The target is the RlpA-like double-psi beta-barrel domain-containing protein of Lentinus brumalis.

Target sequence: MRCYTLFFAVISAATFGCAQTISGGDATFHSSGLGSCGKSYSDADFVVAVDHATMSKYAGTITDPMRNPLCGRQMVITSPDNKVITVTVEDTCVTCSVGSVDLTRGAFQALAPLSVGIIHGISWTLV

Starting design, a 72-residue minibinder: QPSRSAATVRLRLTKNMKKIKFSDGRLGLLIKDKDGEPVAEKLSKILRGDEVEVIANNPATAARIREVVAAQ

Co-folded model of the target and the binder:
């Protein structure tokens, strides 16, 4: 986990934020449709379905999937060969292990040809 | 409360399908349509021999898998 310290006139507030990088997961791709966040997206959109465990952690006690705090947030994904994309969380990947993501075809293609099928060793950070 | 449910598809492995491996050791399946275009889906388990169960992340993905397999 990487923490950022900012030094401004109100520096004390800056010490409460930490960006967390999740590493070691897989990236796959899927066919687009209606996501758990309640929005339909297309294969060309840069959208990510996040693993169920992570989605549940951020939901806390919220039971409506459309109210999940991750919905509509941006995620920065780095591939093992250092390609970087920004995607929007619009769906839940119920089959993904913790830290793995399921991308739209368009987003996956920015990291690797679809014929690769799976990218091991990605990392991501929520924005 | 319900999240989006995975949808299961039972199918038989064919030459238009390639096994892939997830980092956690589970098998996955890269499925190609009749034109050779990749449709990537998750294999959740091998049932018997060449019979497998694929768990798609959402119903639209499951429908796409069924469509691709039926066209083969």
């Amino acid at each position: 986990m990487r923490c950022y310290t900012l030094f401004f006139a109100v520096i004390s507030a800056a010490t409460f934020g930490c960006a967390q990088t999740i590493s070691g997961g897989d990236a796959t791709f899927h066919s687009s449709g209606l996501g758990s966040c309640g929005k339909s997206y297309s294969d060309a959109d840069f959208v990510v379905a996040v693993d169920h465990a992570t989605m549940s952690k951020y939901a806390g006690t919220i039971t409506d999937p459309m109210r999940n705090p991750l919905c509509g947030r941006q995620m920065v994904i780095t591939s093992p060969d250092n390609k970087v994309i920004t995607v929007t969380v619009e769906d839940t990947c119920v089959t993904c292990s913790v830290g793995s993501v399921d991308l739209t075809r368009g987003a996956f293609q920015a990291l690797a040809p679809l014929s690769v099928g799976i990218i091991h060793g990605i990392s991501w950070t929520l924005v | 409360q319900p999240s989006r449910s995975a949808a299961t598809v039972r199918l038989r492995l064919t030459k238009n399908m390639k096994k892939i491996k997830f980092s956690d050791g589970r098998l996955g399946l890269l499925i190609k349509d009749k034109d050779g275009e990749p449709v990537a889906e998750k294999l959740s388990k091998i049932l018997r021999g060449d019979e497998v169960e694929v768990i798609a992340n959402n119903p639209a993905t499951a429908a796409r898998i069924r469509e691709v397999v039926a066209a083969q």

The binder lays its strands and loops across the barrel. Its Ile20, Phe22 and Leu30 cover a patch that includes target Thr28, Gly117 and Ile118, while Ser23 hydrogen-bonds to target Asp26 and His120. Binder Glu37 and Lys42 form salt bridges with target Arg105 and Asp102, respectively.

All structures and binding effects here are computed and would need experimental confirmation. Each step modifies the template, the best design so far, which is initially the starting design.

## Step 1: Arg26

The R26L substitution is predicted to compromise affinity severely. Binder Arg26, on strand 3, hydrogen-bonds to the backbone of target Thr95. Leucine cannot donate that bond, which may explain why the variant finds no reliable pose.

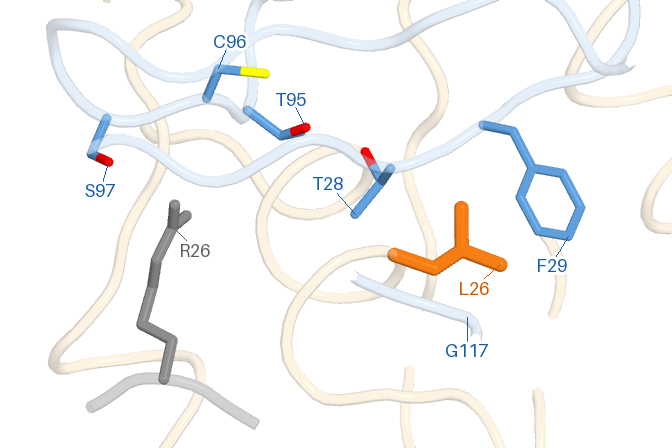
R26L near target Thr95, with the old side chain gray, the new one orange and target residues blue. Throughout, dashed lines are the polar contacts of just the one model drawn; only those that persist from model to model count as bonds in the text.

## Step 2: Val39

Should V39T be adopted, the target is expected to be held far more weakly. Binder Val39, on strand 4, only grazes target Phe29. Threonine is similar in shape but polar, and the variant's placement is uncertain. So slight a contact does not explain the loss.

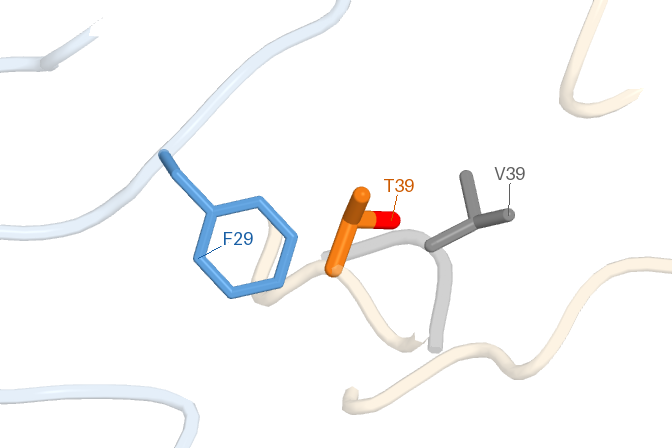
V39T beside target Phe29.

## Step 3: Lys42

Predicted binding after K42E is weaker. Binder Lys42, on strand 4, loses its salt bridge with target Asp102, plausibly because glutamate repels that acid. The binder adopts a different pose, in which Glu42 has no stable contact.

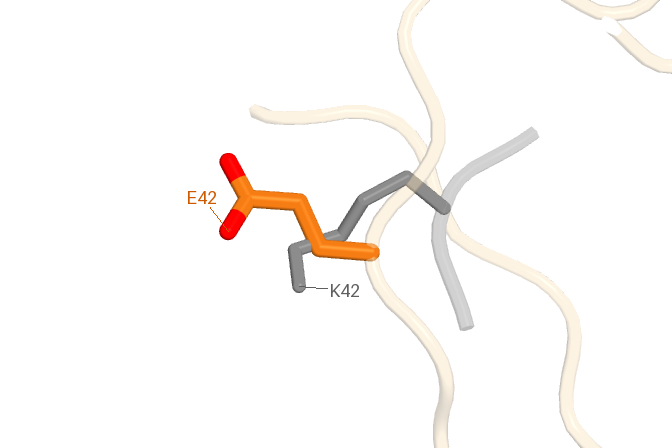
K42E, with no target residue near enough to draw.

## Step 4: Leu30

The modelled effect of L30Y is a large reduction in target engagement. Binder Leu30, on strand 3, rests against target Ser115 and Gly117. Tyrosine may be too large for this close fit, and no dependable pose emerges.

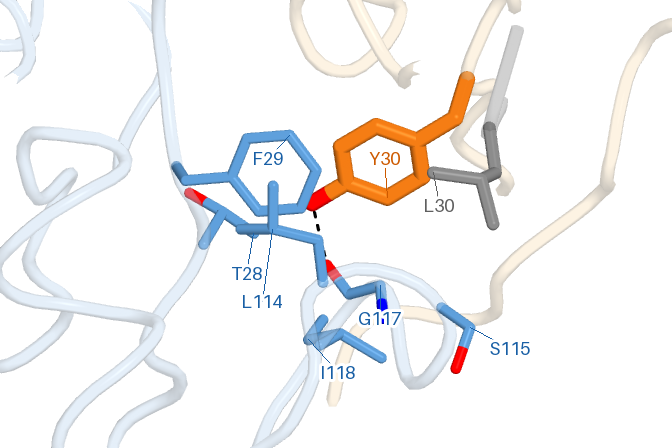
L30Y among target Phe29, Ser115 and Gly117.

## Step 5: Thr61

T61E probably leaves the binder holding the target more tightly, according to the prediction, and the variant becomes the template. Binder Thr61, on helix 1, hydrogen-bonds to the backbone of target Ser31, whereas Glu61 lies near the like charge of target Asp102.

That exchange looks unfavorable, so the gain may arise elsewhere. Binder Val39 and Arg64 gain hydrogen bonds to the backbone of target Ser31 and Ser32, respectively, and Ala6 meets target Val94. Binder Arg4 loses its bond to target Leu34, and Leu30 leaves target Gly117.

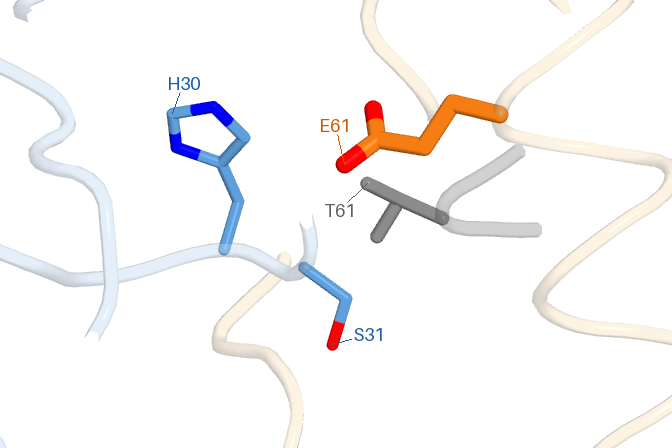
T61E beside target His30 and Ser31.

## Step 6: Glu41

In the E41Y variant, the computed interaction is essentially preserved, and the template stands. Both side chains on strand 4 lie against target Thr28, Phe29 and Gly117, and the backbone pairing with Phe29 persists. Tyrosine also reaches target Ile118 but gives up glutamate's additional bond to Phe29. Hydrogen bonds lost elsewhere may offset the extra packing.

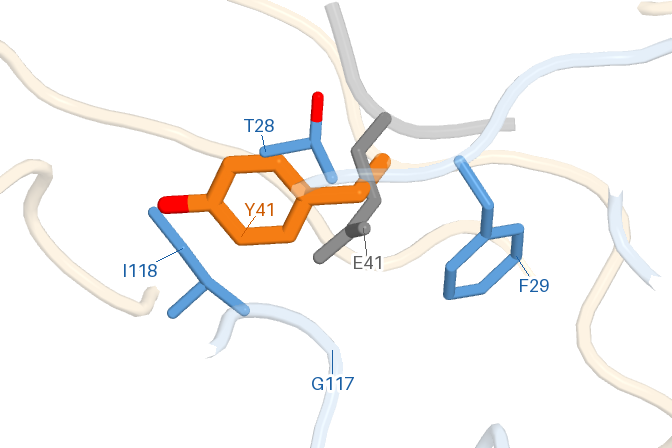
E41Y against target Thr28, Phe29, Gly117 and Ile118.

## Step 7: Ile65

The I65L substitution is predicted to leave affinity about unchanged, so it is not retained. Neither side chain on helix 1 touches the target consistently, and a new contact between binder Arg4 and target Ser36 brings no evident benefit.

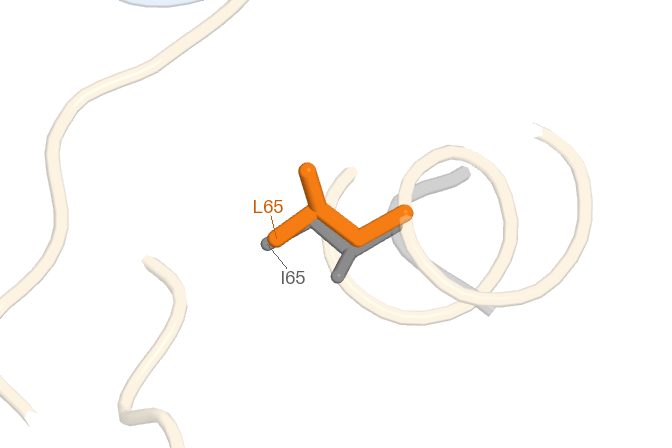
I65L, with no target residue within drawing range.

## Step 8: Leu43

Should L43Q be adopted, the target is expected to be held about equally tightly, and the template stays. Binder Leu43, on strand 4, presses against target Thr95, which glutamine only brushes. Binder Arg64 also loses its bond to target Ser32, suggesting that neither contact is essential.

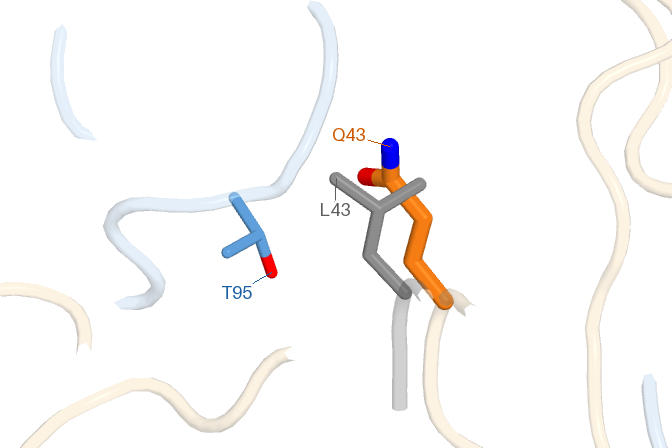
L43Q next to target Thr95.

## Step 9: Phe22

Predicted binding after F22Q is about the same, and the substitution is not kept. On strand 2, glutamine preserves phenylalanine's contact with target Ile118 but not with Thr28. Binder Ile20 and Leu30 gain packing around target Gly117, perhaps compensating for this and for hydrogen bonds lost elsewhere.

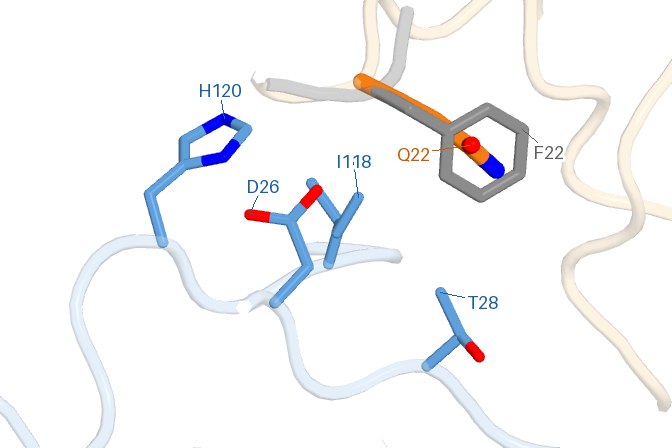
F22Q near target Asp26, Thr28, Ile118 and His120.

## Step 10: Arg4, Glu41 and Lys45

The modelled effect of R4E/E41Y/K45T is improved target engagement, making this variant the template. Glu4, in a binder loop, skims target Val94, where arginine had no lasting contact. Tyr41 lacks the contacts of Glu41, and position 45 stays off the interface.

The pose shifts, bringing binder Asp33 into a salt bridge with target Arg105, Asp24 against target Ser97 and Leu30 against target Gly117. Binder Ser23 loses its bond to target His120. E41Y alone was neutral, and no single substitution can be credited.

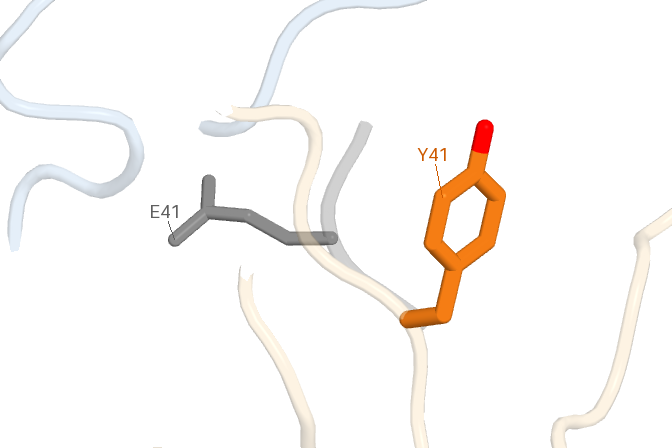
E41Y, with no target residue close enough to show.

## Step 11: Ala6, Asp24 and Leu30

A6E/D24Y/L30V probably leaves the binder holding the target far less tightly, as modelled, with no credible pose. In the template, binder Ala6 grazes target Val94, Asp24 meets target Ser97 and Leu30 covers target Gly117. Added bulk in the loops or shorter reach at position 30 could be responsible, but the effects cannot be separated.

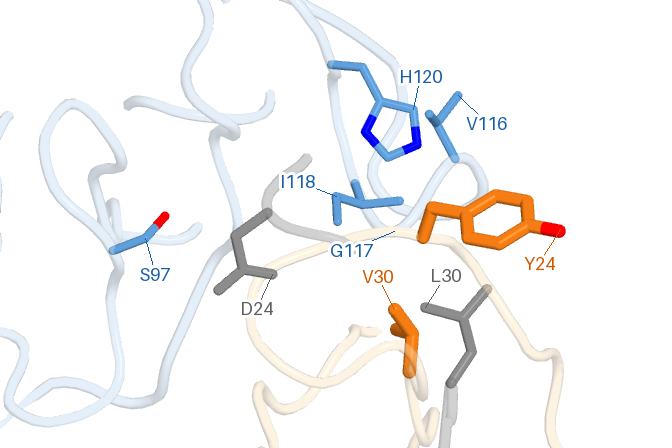
D24Y and L30V near target Ser97 and Gly117.

## Step 12: Lys42

In the K42M variant, the computed interaction is greatly weakened. Binder Lys42 now hydrogen-bonds to the backbone of target Thr95, whereas methionine holds no contact. The pose shifts, and losses include the salt bridge from binder Asp35 to target Arg105. Together with K42E, this suggests that lysine's charged amine matters.

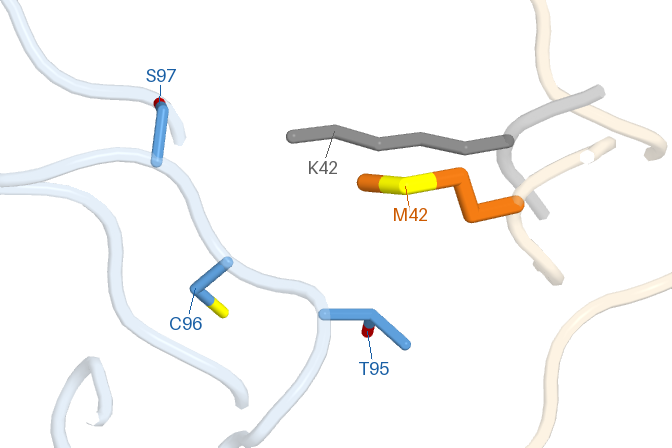
K42M near target Thr95, Cys96 and Ser97.

## Step 13: Asp33

The D33Y substitution is predicted to compromise affinity sharply. Asp33, in a binder loop, pairs with target Arg105. Tyrosine removes the charge and adds bulk, either of which might account for the lack of a settled pose.

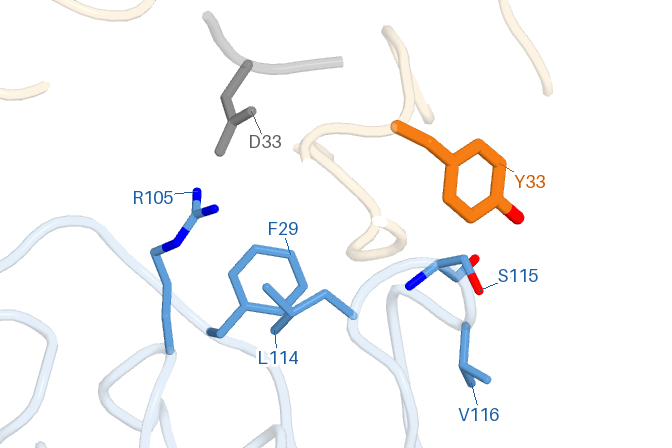
D33Y near target Arg105 and Leu114.

## Step 14: Ser23

Should S23D be adopted, the target is expected to be held far more weakly. Ser23, in a binder loop, bonds to target Asp26 through both backbone and side chain. Aspartate replaces a hydrogen-bond donor with a likely repulsive charge, and the variant cannot be placed reliably.

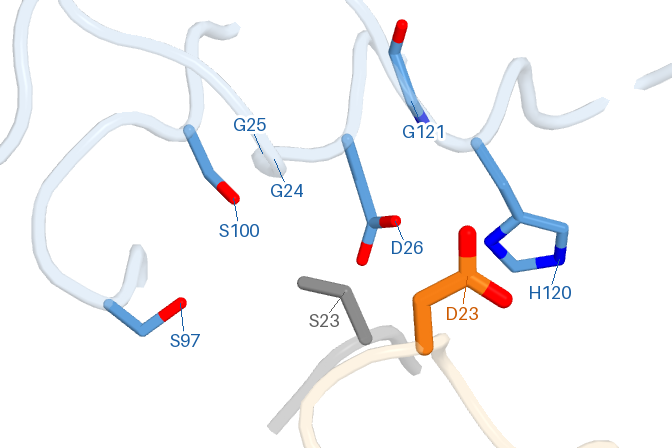
S23D beside target Asp26 and His120.

## Step 15: Asp35, Pro38 and Ala56

Predicted binding after D35K/P38A/A56L is much weaker, and the pose is unresolved. In the template, binder Asp35 pairs with target Arg105, Pro38 leans on target Ser115 and Ala56 lightly touches target Thr95. Charge reversal beside the arginine is a plausible cause, but a looser loop or crowding at position 56 could contribute.

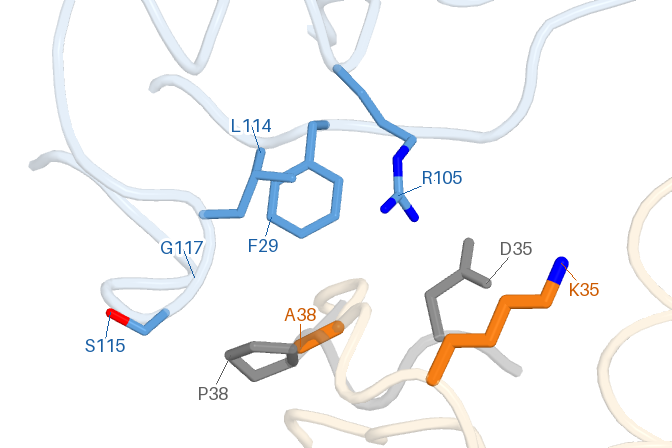
P38A and D35K near target Arg105 and Ser115.

## Step 16: Asn57

The modelled effect of N57D is a steep fall in target engagement, with no trustworthy pose. Asn57, in a binder loop, lies against target Cys93 and hydrogen-bonds to target Val94 and Thr95. Aspartate lacks the amide donor and brings negative charge near target Asp102, both probably unfavorable.

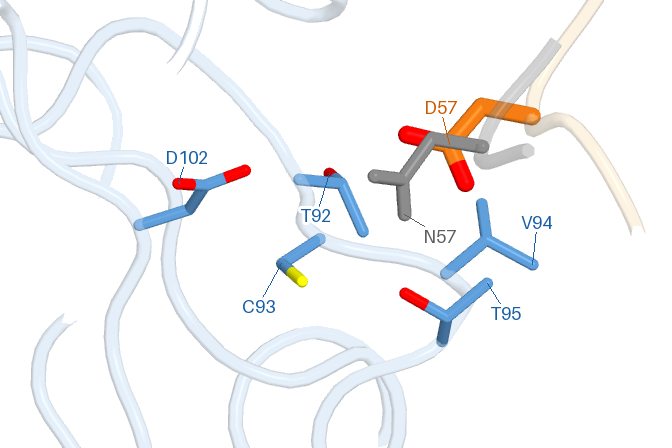
N57D among target Cys93, Val94, Thr95 and Asp102.

## Step 17: Phe22, Ala56 and Glu61

F22I/A56Q/E61K probably leaves the binder holding the target much less tightly, as no convincing pose is predicted. In the template, binder Phe22 contacts target Ile118, Ala56 skims target Thr95 and Glu61 sits near target Asp102. Lysine might be expected to relieve that repulsion, so these contacts do not explain the combined result.

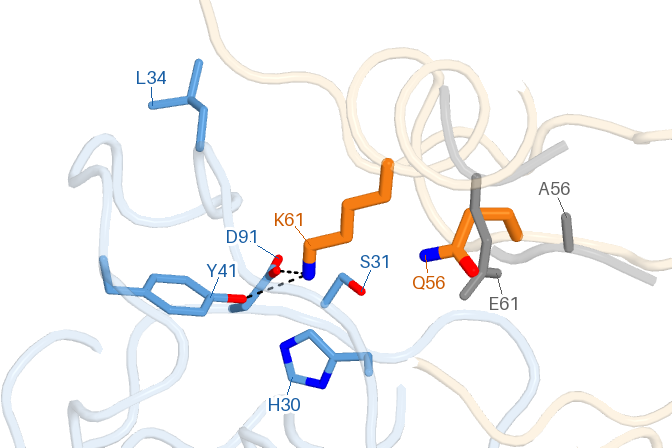
E61K and A56Q, shown with target His30, Ser31 and Asp91.

## Step 18: Ile20

In the I20Q variant, the computed interaction is strengthened, and the substitution is kept. On strand 2, isoleucine's packing against target Ile118 gives way to a glutamine hydrogen bond with the backbone of target Val116, which may help anchor the strand.

The pose shifts, restoring contacts from binder Phe22, Ser23 and Arg26 to target Thr28, His120 and Thr95, respectively. Binder Asp24 leaves target Ser97, and Asp33 and Asp35 release target Arg105.

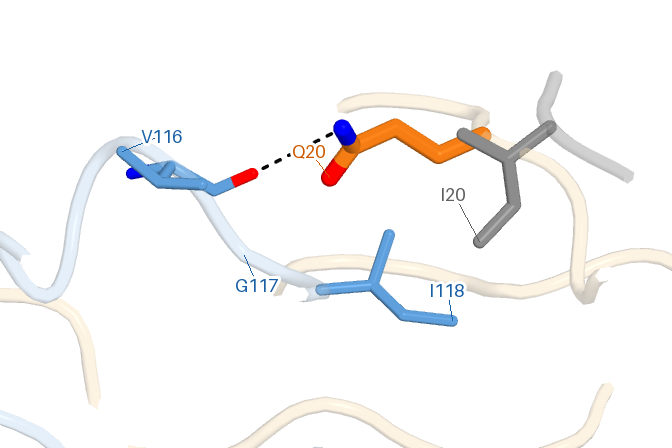
I20Q beside target Val116, Gly117 and Ile118.

## The resulting design

The best design carries R4E/I20Q/E41Y/K45T/T61E. It is predicted to bind far better than the starting design, with a confidently modelled interface.

Final sequence: QPSESAATVRLRLTKNMKKQKFSDGRLGLLIKDKDGEPVAYKLSTILRGDEVEVIANNPAEAARIREVVAAQ

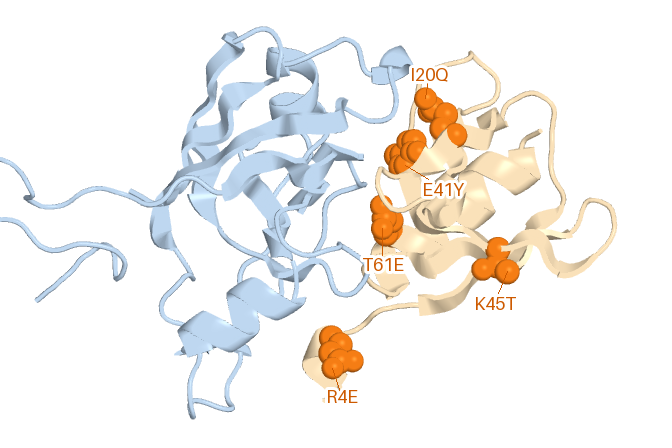
The final complex, with the target pale blue, the binder pale orange and substituted side chains as orange spheres.

The predictions favor hydrogen-bond donors facing the target's exposed backbone and acids. In the final pose, binder Gln20 bonds to target Val116, Ser23 to Asp26 and His120, Arg26 to Thr95, and Asn57 to Asp102. Binder Lys42 also pairs with target Asp102, while Glu37 supplies the acidic partner for target Arg105. Glu61 is favored over threonine and now bonds to the backbone of target Ser31.

Binder Phe22, Leu30 and Tyr41 cover the patch around target Thr28, Phe29, Gly117 and Ile118, with the backbone of Tyr41 paired to Phe29. Leucine is preferred to tyrosine at binder position 30, and valine to threonine at 39, whereas 22 and 43 tolerate glutamine. The predictions argue against acids at binder positions 23, 42 and 57, against replacing Arg26 or Lys42 with nonpolar residues, and against tyrosine at 33.